# Shaping a minibinder against a phosphopantetheinyl transferase

A phenylalanine in a target loop, ringed by binder side chains, is the landmark of this site on a Neorhizobium phosphopantetheinyl transferase. Every structure and outcome here is computed, and none has been tested experimentally.

Target sequence: MTYAVEKTGLDVPRDWVIAATVSAARAAFSGLQALSDVEIAQGARFLRSEDGERYRAAHLLKRHLLGATTGERPQELQFDREVNGKPVLRGITPLDFNLSHSDDWVIAGVSLTGRIGVDVEAERPEPFWREIAGSFLTPAELVAARDSDFLKFWTAKEAGLKAHGAGFAIMPNGVTVAEDGDGFAMQVESMVLRCSWQGLDETHMLAVATTGDMPEIAICRNAAELTAALERISVPVSAAASG

Starting 75-residue binder: MEDREELRRELMELVEEFFERFGDDLTEEEIEEIIDQMTPPYQQMMLRMFKRLMKSSFDEDDVRFFVREMRFNRH

This is the structural model for those sequences.
């Protein structure tokens, strides 16, 4: 038995998105050991306990995903910020990551091939979207969009702007989303993004935007599924070739 | 310049009103920092949006949606 696996090129995904429930993350990561003092302090500021739990779950998921991807210990990862506030992993490139959360869902994405943005949100009644549509739809989109499209537009634009790293510098209603097969395409300044939607449950939509390869999406509703996803991400691609 | 300062002040006041009722995890200084990262056209868009929300009977969860997007989704 050799340590080498006969592979031509890379057959395993290099880019990943994990969508996990808060309960799955809490069970899989049991405690706060990987969080930094800053993250612990920030999580303690929430008055509603479920907000704090979601915050801690999201940052544990982030740290374990990045640990699995890089081989670094989750608690030892350090972060900086880009000029418009997007968090980046200190000293490890090329790598981009992004976080989102809504209700019981926490999402973390990682890309070794480009920029990545993720956004998760629940469907809301049409009157809600109509009140804010002018803030995120272009004039042409306002005319053309069906009421059933608002959540898709919202999540797509948020994911794309997060991949770009614009923060509050670029208005969502100035960026066009174009459907492209089962996904969407958008351009933010010179950055061309490919995007997809993924339903998570009856009410939650995930949008993923990337300049690189489309990531594999793992949906994890319990600790076993989350642990299994992280184990698949940890598999060394080139370790078998070194024999 | 004075119009930009009035826009900023009006947005700050409206966002603080929402946070006093619904956004309980940000300080006035943190709200100010977020708003100051926005361009004036962005601030105008946000002001218009919050004013529309004030006219609506949206519930606390709808307001918290925007607070989260301002704080966590972009940072």
């Amino acid at each position: 038995m050799t340590y080498a696996v006969e592979k031509t090129g890379l057959d395993v995904p290099r880019d990943w998105v994990i969508a996990a429930t808060v309960s799955a993350a809490r069970a899989a990561f049991s405690g706060l050991q990987a969080l930094s003092d800053v993250e612990i302090a920030q999580g303690a500021r929430f008055l509603r306990s479920e907000d704090g739990e979601r915050y801690r779950a999201a940052h544990l998921l982030k740290r374990h995903l990045l640990g699995a991807t890089t081989g670094e210990r989750p608690q030892e990862l350090q972060f900086d910020r880009e000029v418009n506030g997007k968090p980046v992993l200190r000293g490890i490139t090329p790598l981009d990551f992004n976080l989102s959360h809504s209700d019981d869902w926490v999402i973390a994405g990682v890309s070794l091939t480009g920029r990545i943005g993720v956004d998760v949100e629940a469907e809301r009644p049409e009157p809600f979207w109509r009140e804010i549509a002018g803030s995120f739809l272009t004039p042409a989109e306002l005319v053309a969009a069906r009421d059933s499209d608002f959540l898709k537009f919202w999540t797509a634009k948020e994911a794309g702007l997060k991949a770009h790293g614009a923060g509050f510098a670029i208005m969502p209603n100035g960026v066009t989303v174009a459907e492209d097969g089962d996904g969407f395409a958008m351009q933010v300044e010179s950055m061309v993004l490919r995007c997809s939607w993924q339903g998570l449950d009856e009410t939650h939509m995930l949008a993923v935007a990337t300049t690189g390869d489309m990531p594999e999406i793992a949906i994890c509703r319990n600790a076993a599924e989350l642990t299994a996803a992280l184990e698949r991400i940890s598999v060394p691609v080139s370790a078998a070739a070194s024999g | 310049m004075e119009d930009r300062e009035e826009l900023r002040r009006e947005l700050m006041e409206l966002v603080e009103e929402f946070f006093e009722r619904f956004g309980d995890d940000l300080t006035e200084e943190e709200i100010e920092e977020i708003i100051d990262q926005m361009t004036p056209p962005y601030q105008q868009m946000m002001l218009r949006m919050f004013k529309r929300l004030m006219k609506s009977s949206f519930d606390e969860d709808d307001v918290r949606f925007f607070v989260r997007e301002m704080r966590f989704n972009r940072h």

Each step mutates the binder and compares it with the reference, the best design so far. Only mutations from improved designs carry forward.

## Step 1

Met49, in helix 3, rests against target Ile132. Does Met49→Asp weaken or strengthen predicted binding?

It strengthens it, and becomes the reference. Aspartate still touches Ile132 and adds a hydrogen bond to target Ser135, probably suiting this partly polar spot.

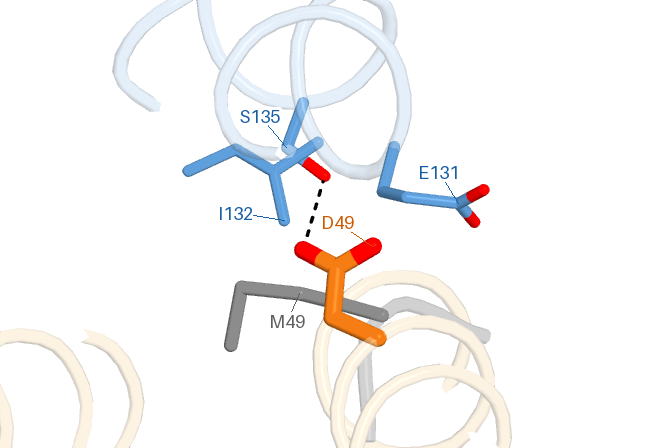
Met49→Asp near Ile132 and Ser135, with the old side chain gray, the new orange and target residues blue. Each close-up shows one of several predicted models, with close polar atoms joined by dashes; some don't hold up in repeat predictions, and the text doesn't count them.

## Step 2

Asp49 holds target Ile132 and Ser135, while Arg64 in helix 4 meets target Arg48 and Asp51. What is your estimate for Asp49→Tyr/Arg64→Trp?

Much weaker binding, by this prediction, with no reliable pose. Bulky rings may fit these polar contacts poorly, though either could be responsible.

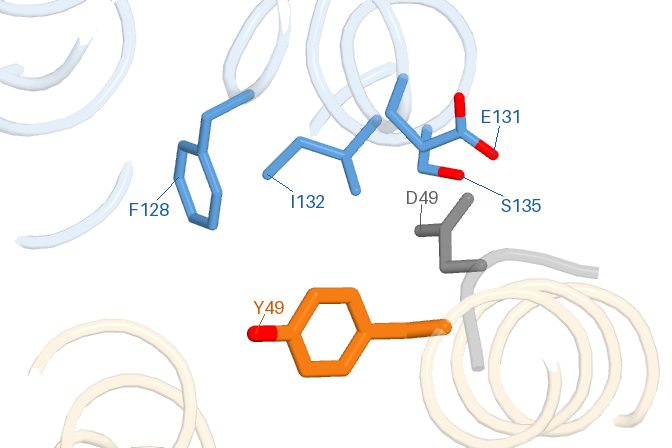
Asp49→Tyr near target Ile132 and Ser135.

## Step 3

Two loop residues change: Thr39 grazes target Ala169, and Phe58 lies against target Pro127, Phe128 and Glu131. Does Thr39→Phe/Phe58→Trp retain, exceed or fall short of the reference's predicted binding?

It falls far short, and its placement is uncertain. Both side chains grow, so crowding is plausible.

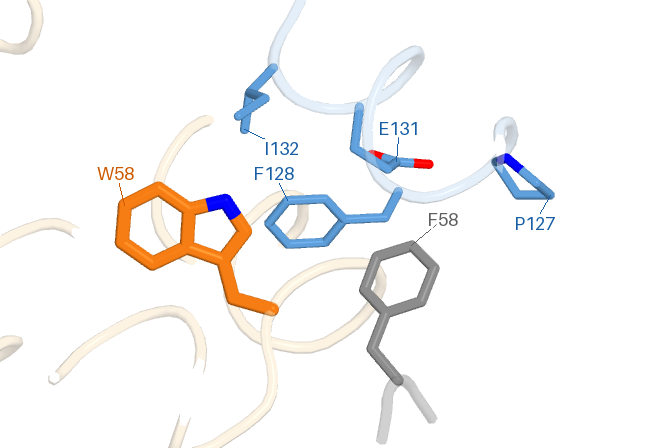
Phe58→Trp, overlaid on the earlier pose, near target Pro127, Phe128 and Glu131.

## Step 4

Asp49 bonds to target Ser135. Arg74, in the tail, pairs with target Glu158 and bonds to the backbone of Gly167 and Ile170. Is Asp49→Tyr/Arg74→Ile better, worse or tied?

Far worse in prediction, without a dependable pose. Isoleucine cannot make arginine's polar bonds. Tyr49 also recurs from step 2, making it suspect, though it is never tested alone.

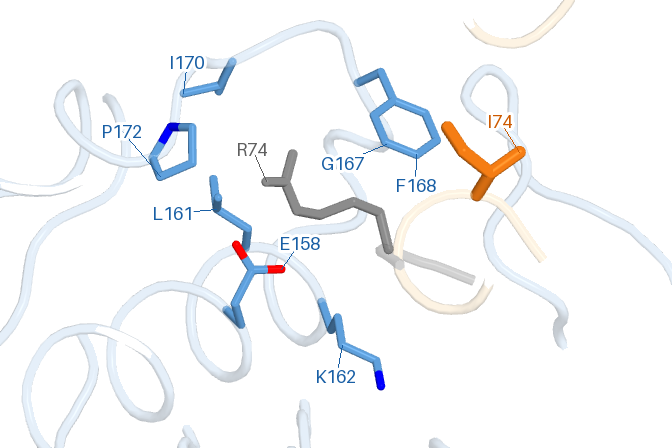
Arg74→Ile, overlaid on the earlier pose, near target Glu158, Gly167 and Ile170.

## Step 5

Gln37, in helix 2, touches target Phe168 and hydrogen-bonds to its backbone. Does Gln37→Met weaken or strengthen modelled binding?

It weakens it greatly, leaving no trustworthy pose. Methionine lacks the bonding amide, but that alone may not explain so large a drop.

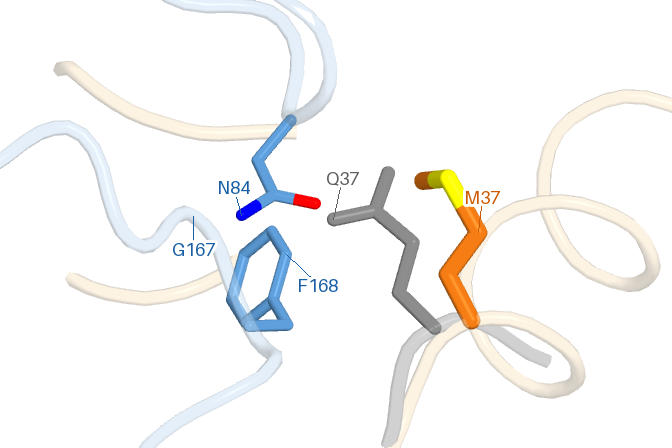
Gln37→Met, overlaid on the earlier pose, beside target Phe168.

## Step 6

In the tail, Asn73 brushes target Lys162 and Phe168, while Arg74 pairs with target Glu158. How would you judge Asn73→Lys/Arg74→Trp?

Stronger, by this estimate, so it becomes the reference. Lys73 takes over the Glu158 salt bridge. Trp74 bonds to target Asn84's backbone and lies against Gly85, Lys86, Pro87, Lys162, Gly165 and Gly167, where the glycines probably leave room for a broad ring. Gln37's hydrogen bond disappears, so it seems dispensable.

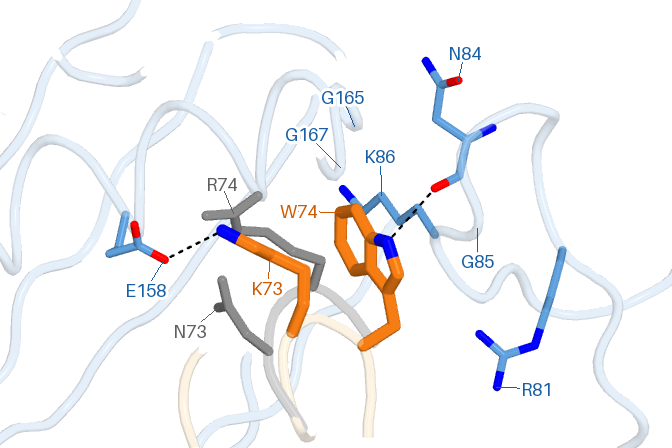
Asn73→Lys/Arg74→Trp, with the old binder overlaid on the new pose, near target Asn84, Lys86 and Glu158.

## Step 7

Tyr42, in helix 3, nestles among target Phe168, Ile170, Met171 and Pro172. Asp61, in helix 4, skims target Arg48 and Arg124. Does Tyr42→Arg/Asp61→His match, exceed or trail the reference?

Its predicted binding trails badly. Arg42 keeps most neighbors and bonds to Ile170's backbone, while His61 only skims Arg124. A charge in that hydrophobic patch is the likelier cost.

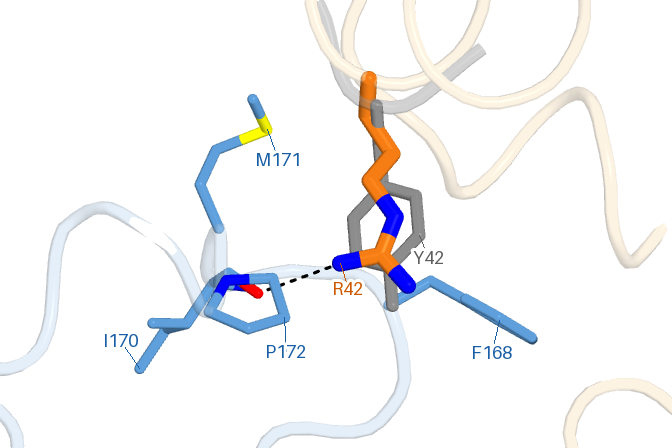
Tyr42→Arg among target Phe168, Ile170, Met171 and Pro172.

## Step 8

In helix 3, the binder's own Arg48 bonds to target Ser135, and Leu53 touches target Phe128. Would you call Arg48→Tyr/Leu53→Met better, worse or a tie?

Far worse, as computed. With no credible pose, a lost hydrogen bond cannot be distinguished from disturbed packing.

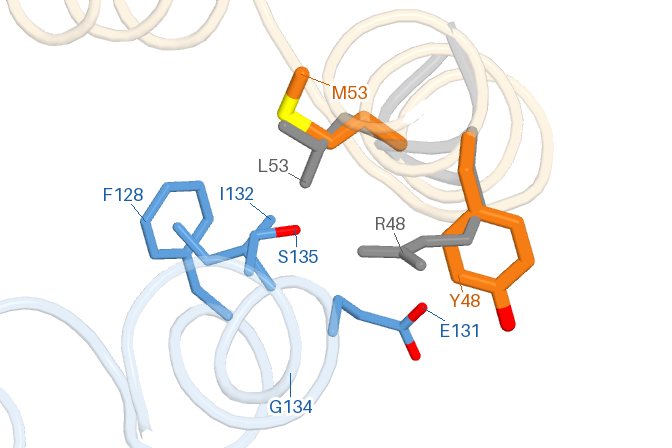
Arg48→Tyr/Leu53→Met, overlaid on the earlier pose, near target Phe128 and Ser135.

## Step 9

Gln37 leans on target Phe168, and Asp61 scarcely reaches target Arg48 and Arg124. Does Gln37→Val/Asp61→Ser weaken or strengthen predicted binding?

It weakens it. Val37 keeps the Phe168 contact and Ser61 makes a backbone hydrogen bond to Arg124, so the contacts offer no clear explanation.

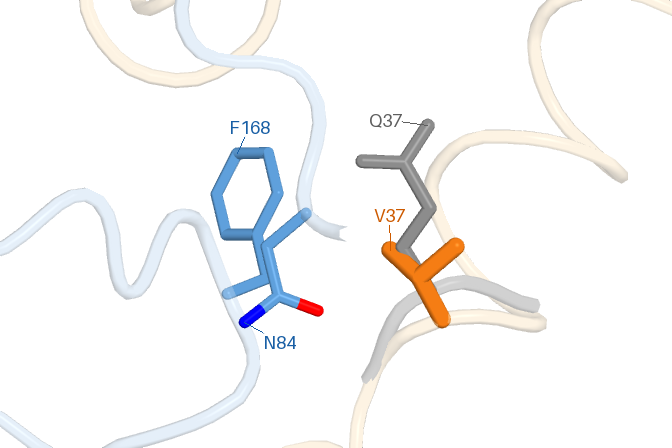
Gln37→Val beside target Phe168.

## Step 10

In helix 4, Asp61 sits at the edge of target Arg48 and Arg124, and Met70 touches target Phe168. What do you expect of Asp61→Glu/Met70→Ile?

Stronger predicted binding, and a new reference. Glu61 forms a salt bridge with Arg48, while Ile70 only grazes Phe168. Glutamate's extra reach plausibly helps, although neither mutation is isolated.

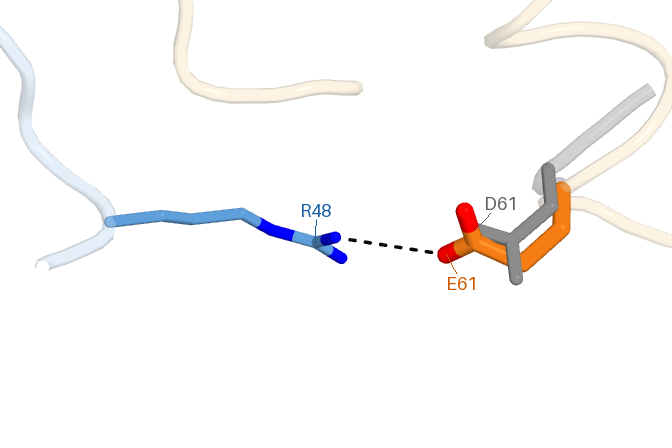
Asp61→Glu beside target Arg48.

## Step 11

Arg64 presses against target Arg48, positive against positive. Does Arg64→His retain, exceed or fall short of the reference's modelled binding?

It falls short. Histidine keeps the contact without the like-charge pairing, yet binder His75 loses its backbone bond to target His101. Relieving an apparent repulsion is not enough here.

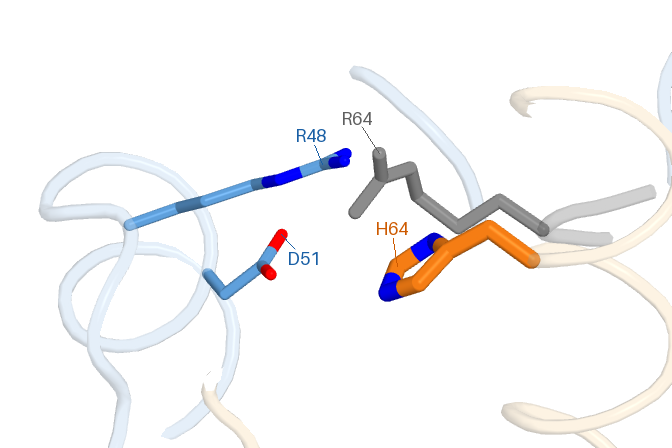
Arg64→His near target Arg48 and Asp51.

## Step 12

Phe22, in helix 1, has no lasting target contact. Is Phe22→Glu better, worse or tied?

Worse, in prediction. Glutamate just reaches target Leu47 and Arg48, and binder Lys73 loses touch with target Gly167. Perhaps the phenylalanine supports the binder's own fold.

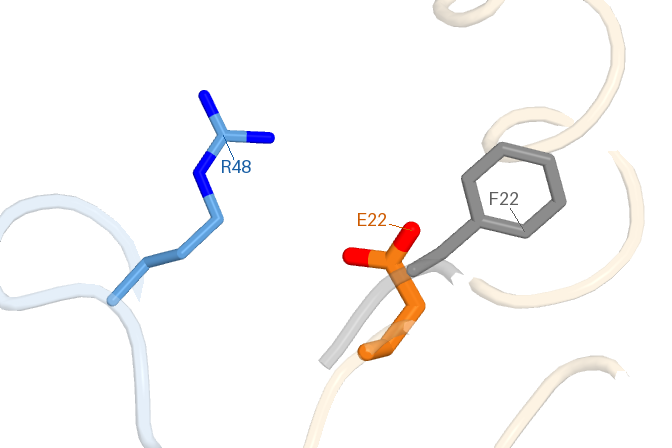
Phe22→Glu near target Arg48.

## Step 13

In helix 4, Glu61 pairs with target Arg48, and Asp62 with target Arg124. Does Glu61→Gly/Asp62→Val weaken or strengthen computed binding?

It weakens it sharply. Gly61 skims target Phe128, and Val62 touches Phe128 and Glu131. Both salt bridges vanish, a likely cost, and glycine may also loosen the helix.

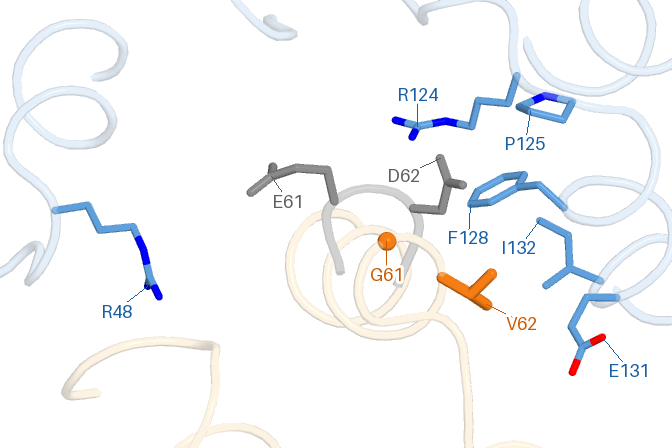
Glu61→Gly/Asp62→Val near target Arg48, Arg124 and Phe128.

## Step 14

Glu30, in helix 2, pairs with target Arg45. Phe65, in helix 4, sits among target Glu121, Arg124, Phe128, Trp129 and Trp154. What is your estimate for Glu30→Asp/Phe65→Glu?

Much weaker, by this prediction. Asp30 keeps its salt bridge, but Glu65 leaves the aromatic cluster to pair with target Arg54, near the like-charged Asp51. Lost ring packing probably dominates.

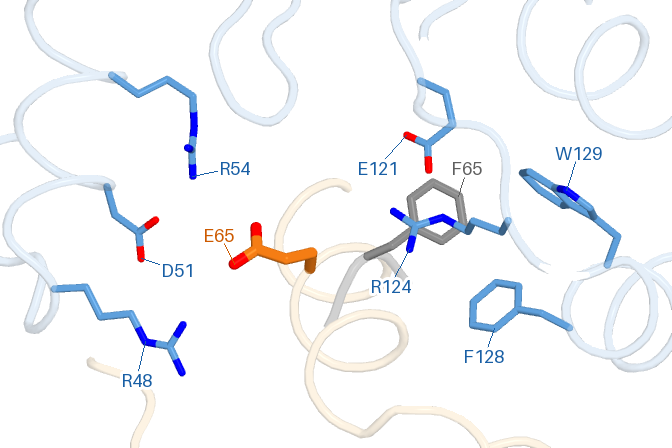
Phe65→Glu near target Arg54, Phe128 and Trp129.

## Step 15

Tyr42 covers target Phe168 and Ile170 through Pro172, while Trp74 spans the target's Asn84 and Gly167 regions. Does Tyr42→Ile/Trp74→Tyr match, exceed or trail the reference?

Its modelled binding trails by far. Ile42 touches only target Met171, and Tyr74 only target Arg81. Both smaller side chains seem to cover too little surface.

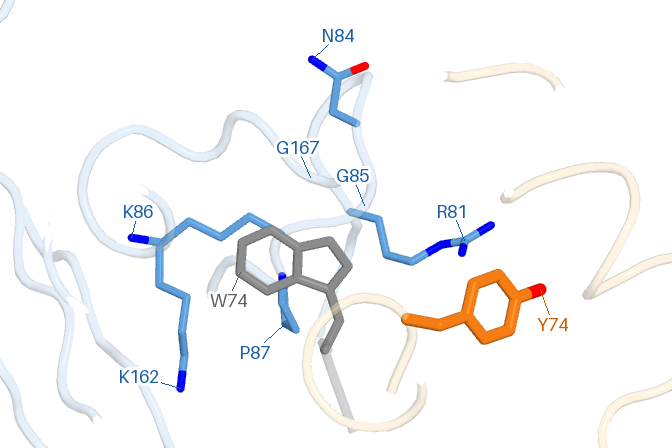
Trp74→Tyr near target Arg81, Asn84 and Gly167.

## Step 16

Asp49 bonds to target Ser135, and Lys73 pairs with target Glu158 while touching Gly167 and Phe168. Is Asp49→Asn/Lys73→Phe better, worse or a tie?

Worse, as predicted. Asn49 keeps aspartate's contacts, and Phe73 keeps the packing but loses the salt bridge, the likelier cause.

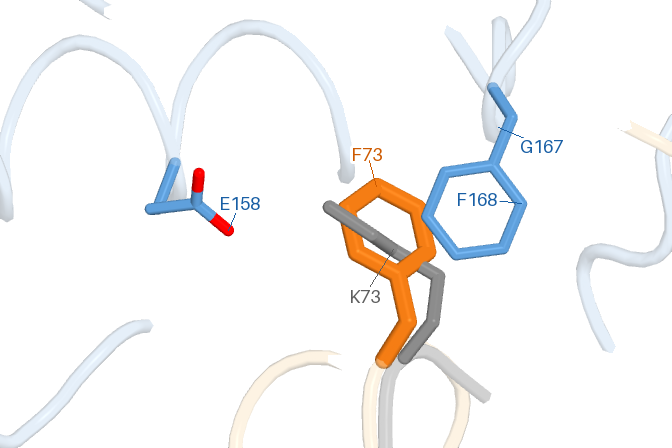
Lys73→Phe near target Glu158, Gly167 and Phe168.

## Step 17

Val15, in helix 1, makes no steady target contact. The terminal His75 hydrogen-bonds to target Arg81 and, through its backbone, His101. Does Val15→Ala/His75→Asp weaken or strengthen predicted binding?

It strengthens it, and becomes the reference. Asp75 forms a salt bridge with Arg81, and its backbone bonds to target His59 as well as His101. The charge pairing probably helps, though Ala15, still out of contact, may contribute.

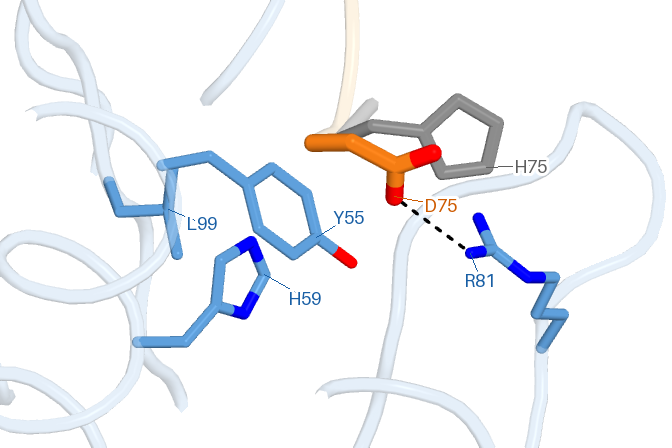
His75→Asp near target His59 and Arg81.

## What this target wants

The best design comes from step 17 and carries Val15→Ala/Met49→Asp/Asp61→Glu/Met70→Ile/Asn73→Lys/Arg74→Trp/His75→Asp. It is predicted to bind far better than the start, with a confidently modelled interface.

Final sequence: MEDREELRRELMELAEEFFERFGDDLTEEEIEEIIDQMTPPYQQMMLRDFKRLMKSSFDEEDVRFFVREIRFKWD

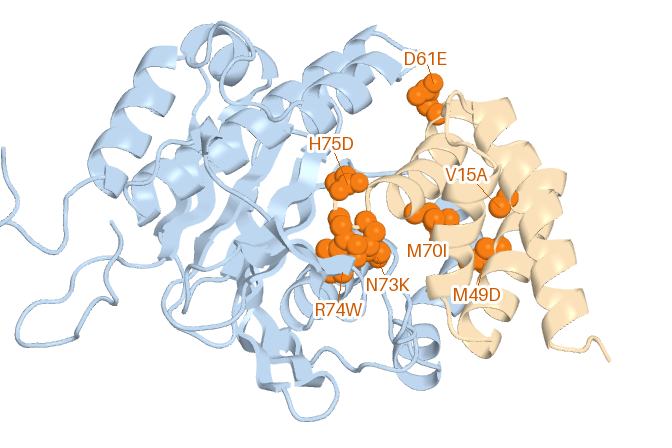
The final complex, with the target pale blue, the binder pale orange and side chains changed from the start as orange spheres.

The predictions favor large aromatics at three binder positions: Tyr42 on the target's Phe168 loop, Phe65 among target Phe128, Trp129 and Trp154, and Trp74 against the glycine-rich surface. Around them, they favor acids at 30, 61, 62 and 75, facing target Arg45, Arg48, Arg124 and Arg81 respectively. Lysine at 73 suits target Glu158, and a small hydrogen-bonding residue at 49 suits target Ser135.

They disfavor shrinking or charging those aromatics, removing salt bridges, placing tyrosine at 49, and replacing Phe22, Gln37 or Arg64 with the residues tried. Much of this evidence comes from paired mutations, so preferences at individual positions remain inferences.